Researcher: The target is a DUF6680 family protein from Bradyrhizobium.

Target sequence: MEGFREKNARRLTIFRTLMATRATNQSPAHVEALNAAPIDFYKDKQVMDAWEEYFMHLTSEPGNNPTWGPRRVDLFVKLLALIGAKVGYDFNVAQMNRIYFPNGRSRHR

Starting binder: MEDQEEFAKAMVKFARLGIKFLKRVQESGSNTPFAKLLGYAILKAFRENYEEGKGNEEFVRLLSELEDLYEELKKSN

Predicted starting complex, target first:
């Protein structure tokens, strides 16, 4: 039986791994962290809804859809912000976009 | 008790999304490393949490279906 601290440690690991693998979304680490989210966040409807949207998009075929990539990033950042809030990070979407683009670019520039 | 039922419902949704993807892979013949990784990771999560989920009949049924799909995916290699 797992305690509250152990669950929170796993949640934090999920957050950190998703951040670290933001550019390698089909890597083993990214997929394992993504698949762990239902295990540790199943009671959080906002996280689970965002997780489902990201999962469905990530597993879809890009085809010749020019918005597939930008949509993936939007869904990922939303999920990451919601997970981050649950583990003690108070980032909004704009702050998460800056983390996702660490070369100093803003959300539009 | 209630936590186990909520957990099982979340895992059922996860499994259905994974099964949909793996069936699409099977039908297209596009057996990618990503598809194998996803199948493995879902099965691992279900097997590690079987005791928490087994009271839900759909959980058990979907685990069986996932195992069948993953085994077919491995054989295509």
């Amino acid at each position: 039986m797992e305690g509250f601290r152990e669950k929170n440690a796993r949640r934090l690991t999920i957050f950190r791994t998703l951040m670290a693998t933001r550019a390698t979304n089909q890597s083993p680490a990214h997929v394992e962290a993504l698949n762990a989210a239902p295990i540790d966040f199943y009671k959080d409807k906002q996280v689970m809804d965002a997780w489902e949207e990201y999962f469905m998009h990530l597993t879809s075929e890009p085809g010749n859809n020019p918005t597939w990539g930008p949509r993936r990033v939007d869904l990922f950042v939303k999920l990451l912000a919601l997970i981050g809030a649950k583990v003690g990070y108070d980032f909004n979407v704009a702050q998460m976009n800056r983390i996702y683009f660490p070369n100093g670019r803003s959300r539009h520039r | 008790m209630e936590d186990q039922e909520e957990f099982a419902k979340a895992m059922v949704k996860f499994a259905r999304l994974g099964i949909k993807f793996l069936k699409r892979v099977q039908e297209s013949g596009s057996n990618t490393p990503f598809a194998k990784l996803l199948g493995y990771a879902i099965l691992k999560a279900f097997r590690e949490n079987y005791e928490e989920g087994k009271g839900n009949e759909e959980f058990v049924r979907l685990l069986s279906e996932l195992e069948d799909l993953y085994e077919e995916l491995k054989k295509s290699n």

Modeller: All structures and effects on binding here are computed estimates, untested by experiment.

Researcher: What does F34->N do in the binder's second helix?

Modeller: It is computed to be strongly unfavorable. F34 nestles among target Q26, V31, L58 and T59, whereas the asparagine design has no reliable placement. A small polar amide probably cannot cover this partly hydrophobic patch.

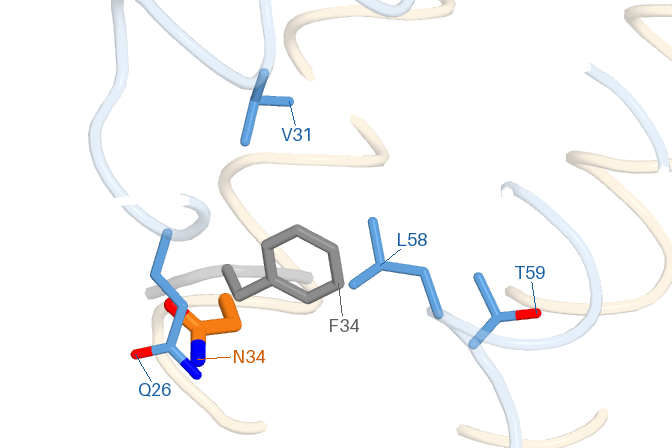
F34->N beside target Q26, V31, L58 and T59, with the old side chain gray, the new one orange and target residues blue. Here and below, any dashes link polar atoms that lie close in one sampled model; the discussion ignores those that don't recur across predictions.

Researcher: And A10->I + F21->Y + F34->M, across both helices?

Modeller: This too is predicted to be very unfavorable. In the parent, A10 meets target Y42, F21 meets target T59, and F34 covers its patch. The new design's position is uncertain, and methionine cannot be blamed separately from the other changes.

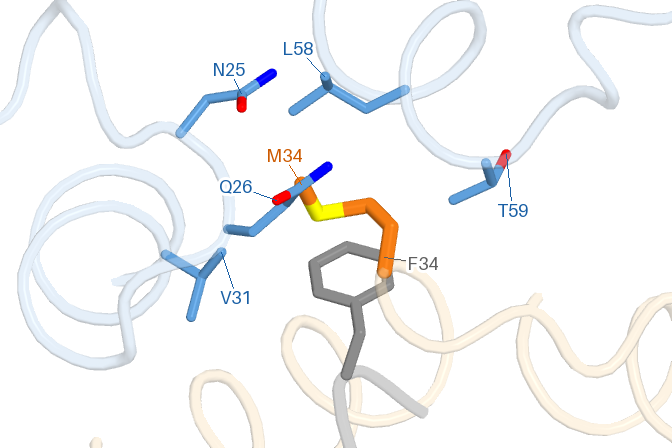
F34->M with target N25, Q26, V31, L58 and T59.

Researcher: What about F34->D alone?

Modeller: The computed effect is heavily unfavorable. Again no dependable arrangement emerges. Putting a charge where the ring lay against target V31 and L58 is probably costly, since aspartate prefers to stay hydrated.

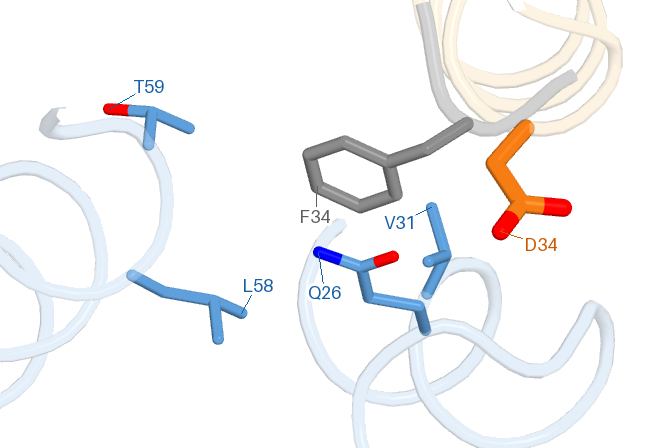
F34->D laid onto the parent's pose, with target Q26, V31, L58 and T59.

Researcher: How does F21->Q + L37->F + I42->V fare?

Modeller: It is computed to be unfavorable, so the starting design remains the parent. There, F21 touches target T59, L37 lies against target P28 and V31, and I42 grazes target N35. The replacements cannot be placed with confidence, leaving the cause unresolved.

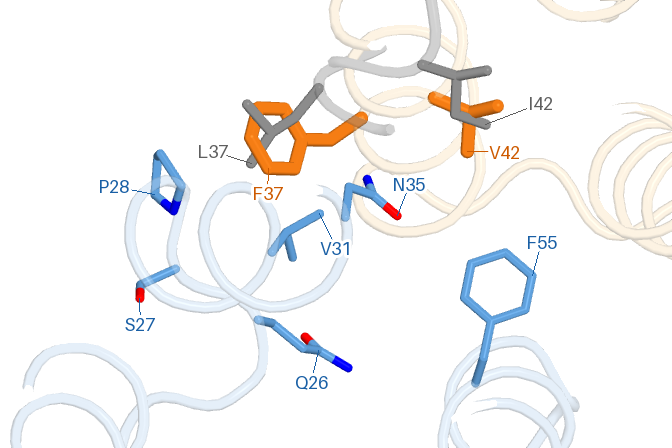
L37->F + I42->V with target Q26, S27, P28, V31, N35 and F55.

Researcher: What happens with A41->Y in the second helix?

Modeller: The prediction is favorable, and this becomes the parent. Alanine touched target N35, while tyrosine reaches target P28, V31 and E32. Its ring probably covers surface that a methyl group cannot reach.

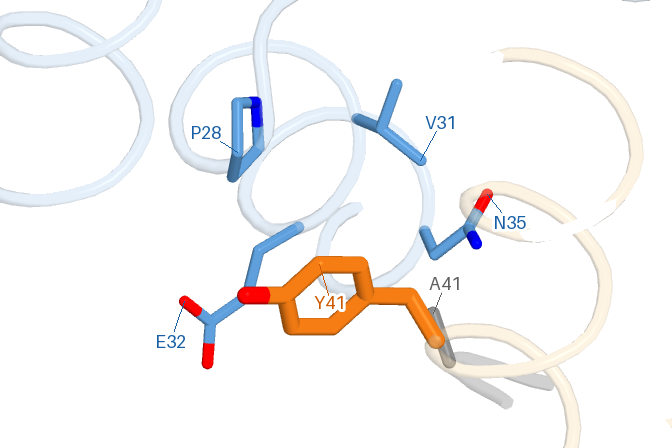
A41->Y with target P28, V31, E32 and N35.

Researcher: And L17->N in the first helix?

Modeller: That is computed to be unfavorable and is dropped. Leucine rests against target W51, F55 and M56. Asparagine keeps the latter two and hydrogen-bonds to target E52, but loses W51. The new bond apparently does not repay the lost hydrophobic packing.

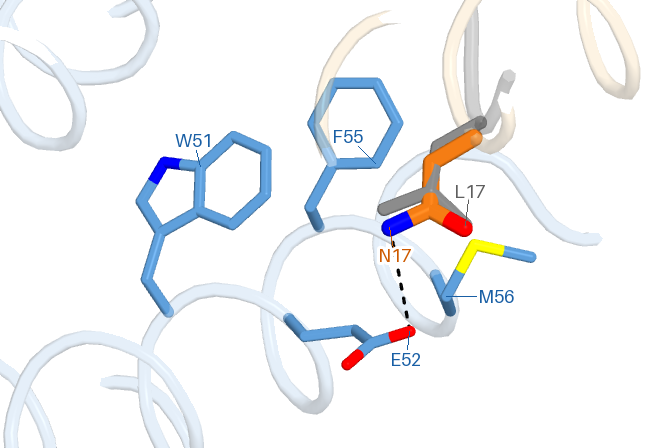
L17->N with target W51, E52, F55 and M56.

Researcher: What does N49->Y do, further along the second helix?

Modeller: It comes out strongly unfavorable in the prediction. Asparagine touches target I39, whereas tyrosine finds no lasting partner. Binder A10 also loses target Y42, suggesting that the large ring disturbs the fit nearby.

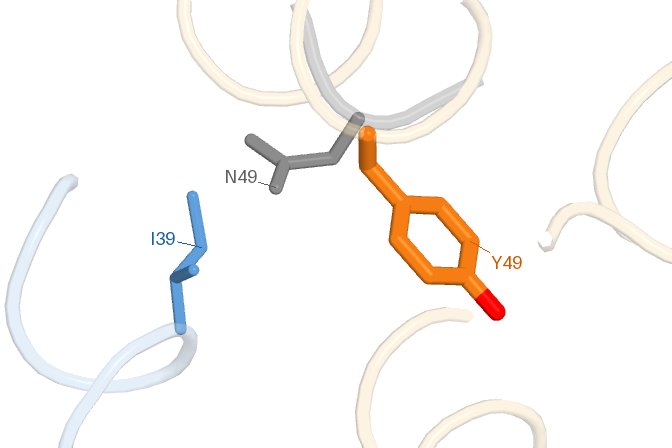
N49->Y with target I39.

Researcher: And N49->I?

Modeller: It is computed to be about neutral, and the parent keeps N49. Isoleucine also loses target I39, so that loss alone is unlikely to explain the tyrosine result. Elsewhere, gains and losses may cancel: binder M11, L17 and K20 gain target P38, E52 and M56, respectively, while binder K13 and F14 lose packing against target E52 and F55.

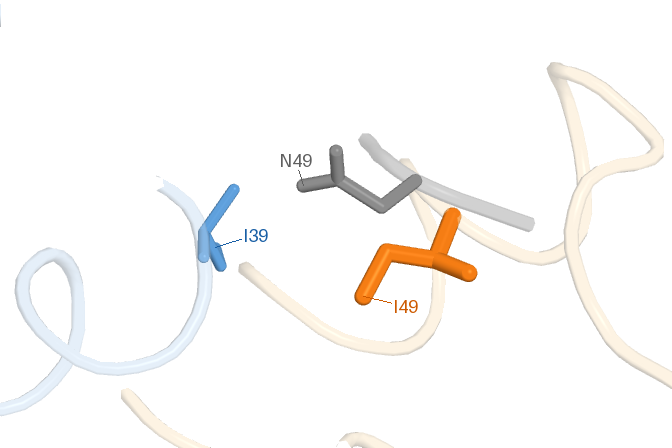
N49->I with target I39.

Researcher: How about K13->R + S30->R, in the first helix and the following loop?

Modeller: Together they are computed to be favorable, and both carry forward. R13 keeps lysine's salt bridge to target E52, adds another to target D49, and lies against target M48 while hydrogen-bonding to its backbone. Arginine's broad, charged tip suits such multiple partners. S30 had no regular partner, but R30 pairs with target E61. Binder M11 and L17 also gain target P38 and E52. Either change could supply the benefit.

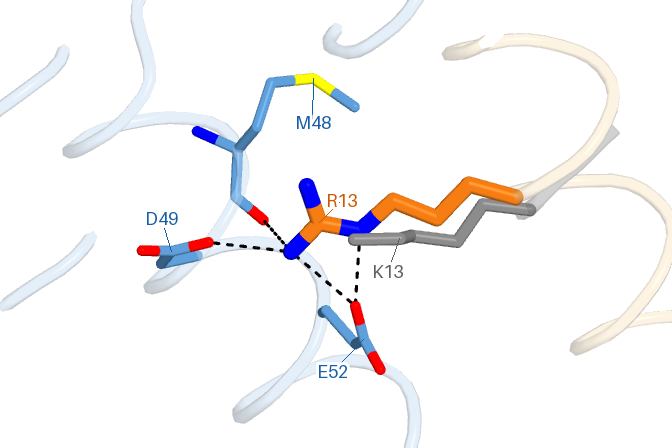
K13->R with target M48, D49 and E52.

Researcher: What comes of L37->I in the second helix?

Modeller: The modelled effect is favorable, giving a new parent. Both side chains touch target P28 and V31, so the contacts do not explain the gain. Isoleucine branches closer to the backbone and may fit that surface better.

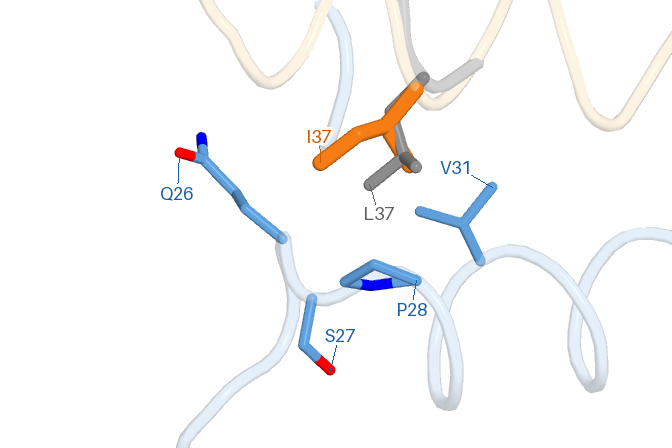
L37->I with target Q26, S27, P28 and V31.

Researcher: And F7->L + L38->M + A45->V?

Modeller: The combination is predicted to be favorable, and all three join the parent. In the first helix, L7 retains phenylalanine's contacts with target I39 and Y42. In the second, flexible M38 keeps target F55 and adds V31 and T59, while V45 only brushes target I39, as alanine did, and N35. Binder I42 gains target F55, M11 loses target P38, and D3 trades its salt bridge with target K43 for a backbone hydrogen bond to target Y42. Methionine's wider reach may help, but its effect is not isolated.

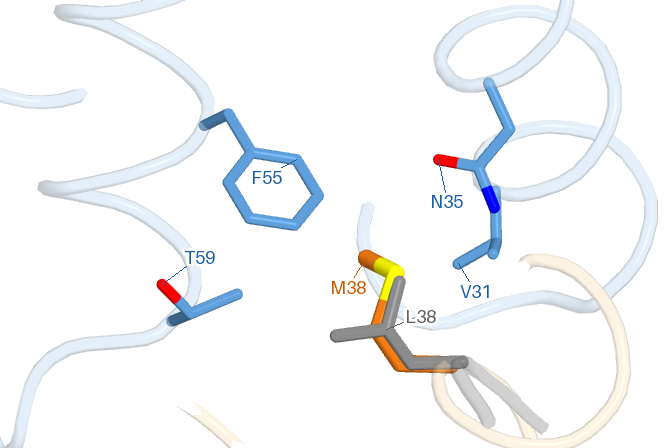
L38->M with target V31, N35, F55 and T59.

Researcher: What if I37->L now restores the leucine?

Modeller: Reverting is computed to be unfavorable, so I37 stays. Target P28 and V31 remain in contact, but binder K44 loses its salt bridge to target E32, and binder D3 returns from target Y42 to K43. Both directions of this swap suggest that side-chain shape matters here.

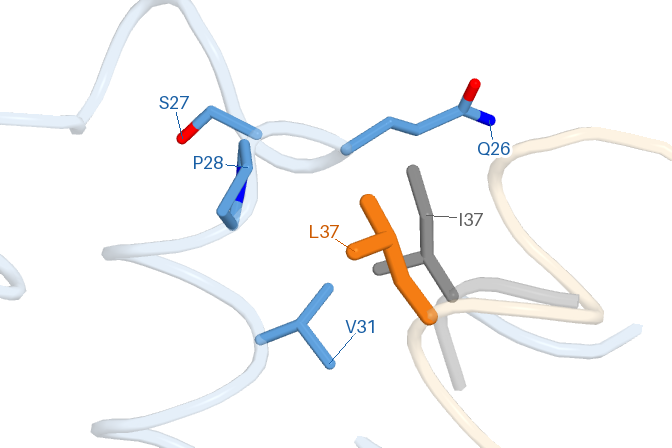
I37->L with target Q26, S27, P28 and V31.

Researcher: How does K20->Q + F21->W do in the first helix?

Modeller: The pair is strongly unfavorable by the computed estimate. Either residue at binder position 20 only skims target M56. W21 keeps the contact with target T59 and hydrogen-bonds to its backbone, but binder R24 loses its own bond there. The larger ring may displace R24, though removing lysine's charge could also matter.

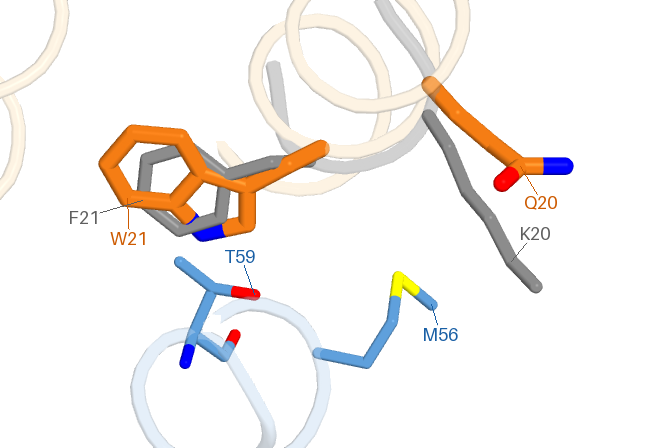
K20->Q + F21->W with target M56 and T59.

Researcher: And F14->Y in the same helix?

Modeller: It is computed to be unfavorable. F14 sits among target N35, P38, W51 and F55. Tyrosine adds a hydrogen bond to N35 but loses F55, as does binder I42. Accommodating the hydroxyl may shift the ring and loosen the surrounding packing.

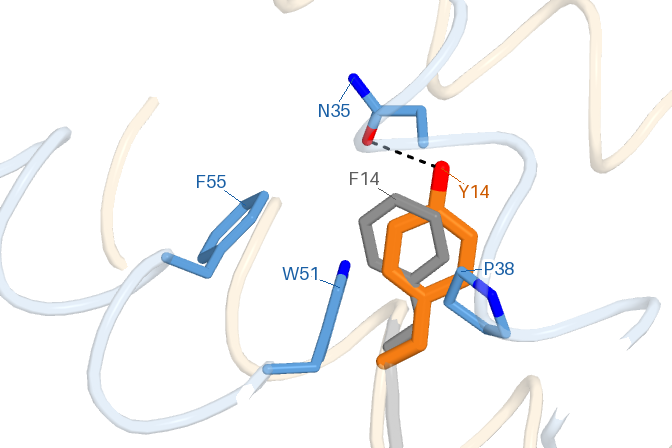
F14->Y with target N35, P38, W51 and F55.

Researcher: What about E6->I + I42->V, one in each helix?

Modeller: The prediction for this design is unfavorable. I6 keeps glutamate's contacts with target Y42 and K43, but has no charge to complement the lysine. The shorter V42 loses target F55 and merely grazes N35. Either change could be responsible.

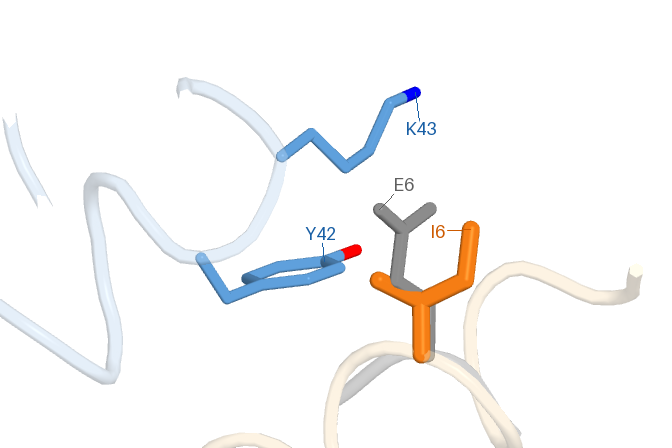
E6->I with target Y42 and K43.

Researcher: And L17->F + K20->I in the first helix?

Modeller: These are computed to be unfavorable, so the parent stands. F17 keeps target E52, F55 and M56 but loses W51, while I20, like lysine, hardly reaches target M56. Binder F14 and I42 both lose target F55. The ring may crowd its neighbours, although the two changes cannot be separated.

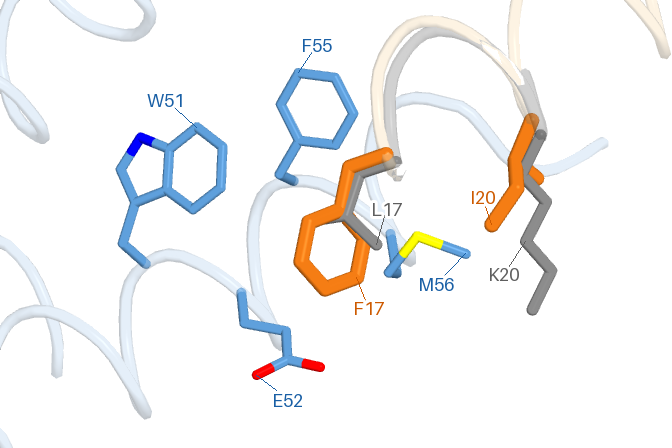
L17->F + K20->I with target W51, E52, F55 and M56.

Researcher: Which design is best overall?

Modeller: The one carrying F7->L + K13->R + S30->R + L37->I + L38->M + A41->Y + A45->V. It is computed to be far more favorable than the start, with a confidently predicted interface.

Final binder: MEDQEELAKAMVRFARLGIKFLKRVQESGRNTPFAKIMGYYILKVFRENYEEGKGNEEFVRLLSELEDLYEELKKSN

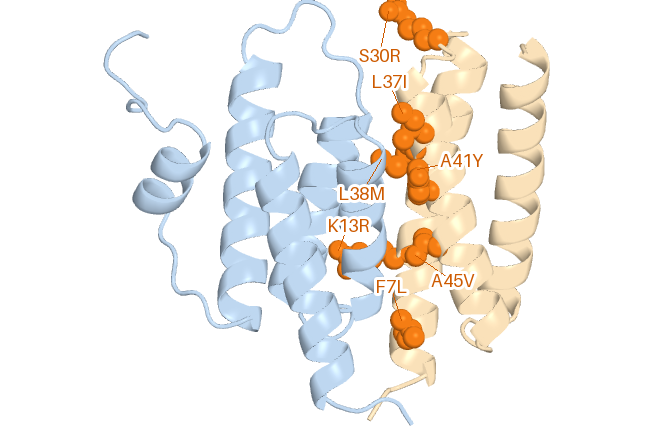
The final complex, with the target pale blue, the binder pale orange and side chains that differ from the start as orange spheres.

Researcher: What does this target want from a binder?

Modeller: The predictions favor a closely fitted hydrophobic face across two helices. On the first, binder F14 and L17 cover target W51 and F55. On the second, they favor aromatic F34 against target V31 and L58, with beta-branched I37 and a large Y41 ring over target P28 and V31. Binder L7, F21, M38 and I42 extend this face, though their individual effects are unknown. Around it, the favored design sets binder R13 against target D49 and E52, R30 against target E61, K44 against target E32, and R24 against the target T59 backbone.

The predictions argue against small polar residues at binder positions 17 and 34, and against tyrosine at 14 or 49. Larger rings at 17 and 21 are suspect too, though seen only alongside other changes. A new hydrogen bond appears to be a poor trade when it costs existing packing or displaces another bond.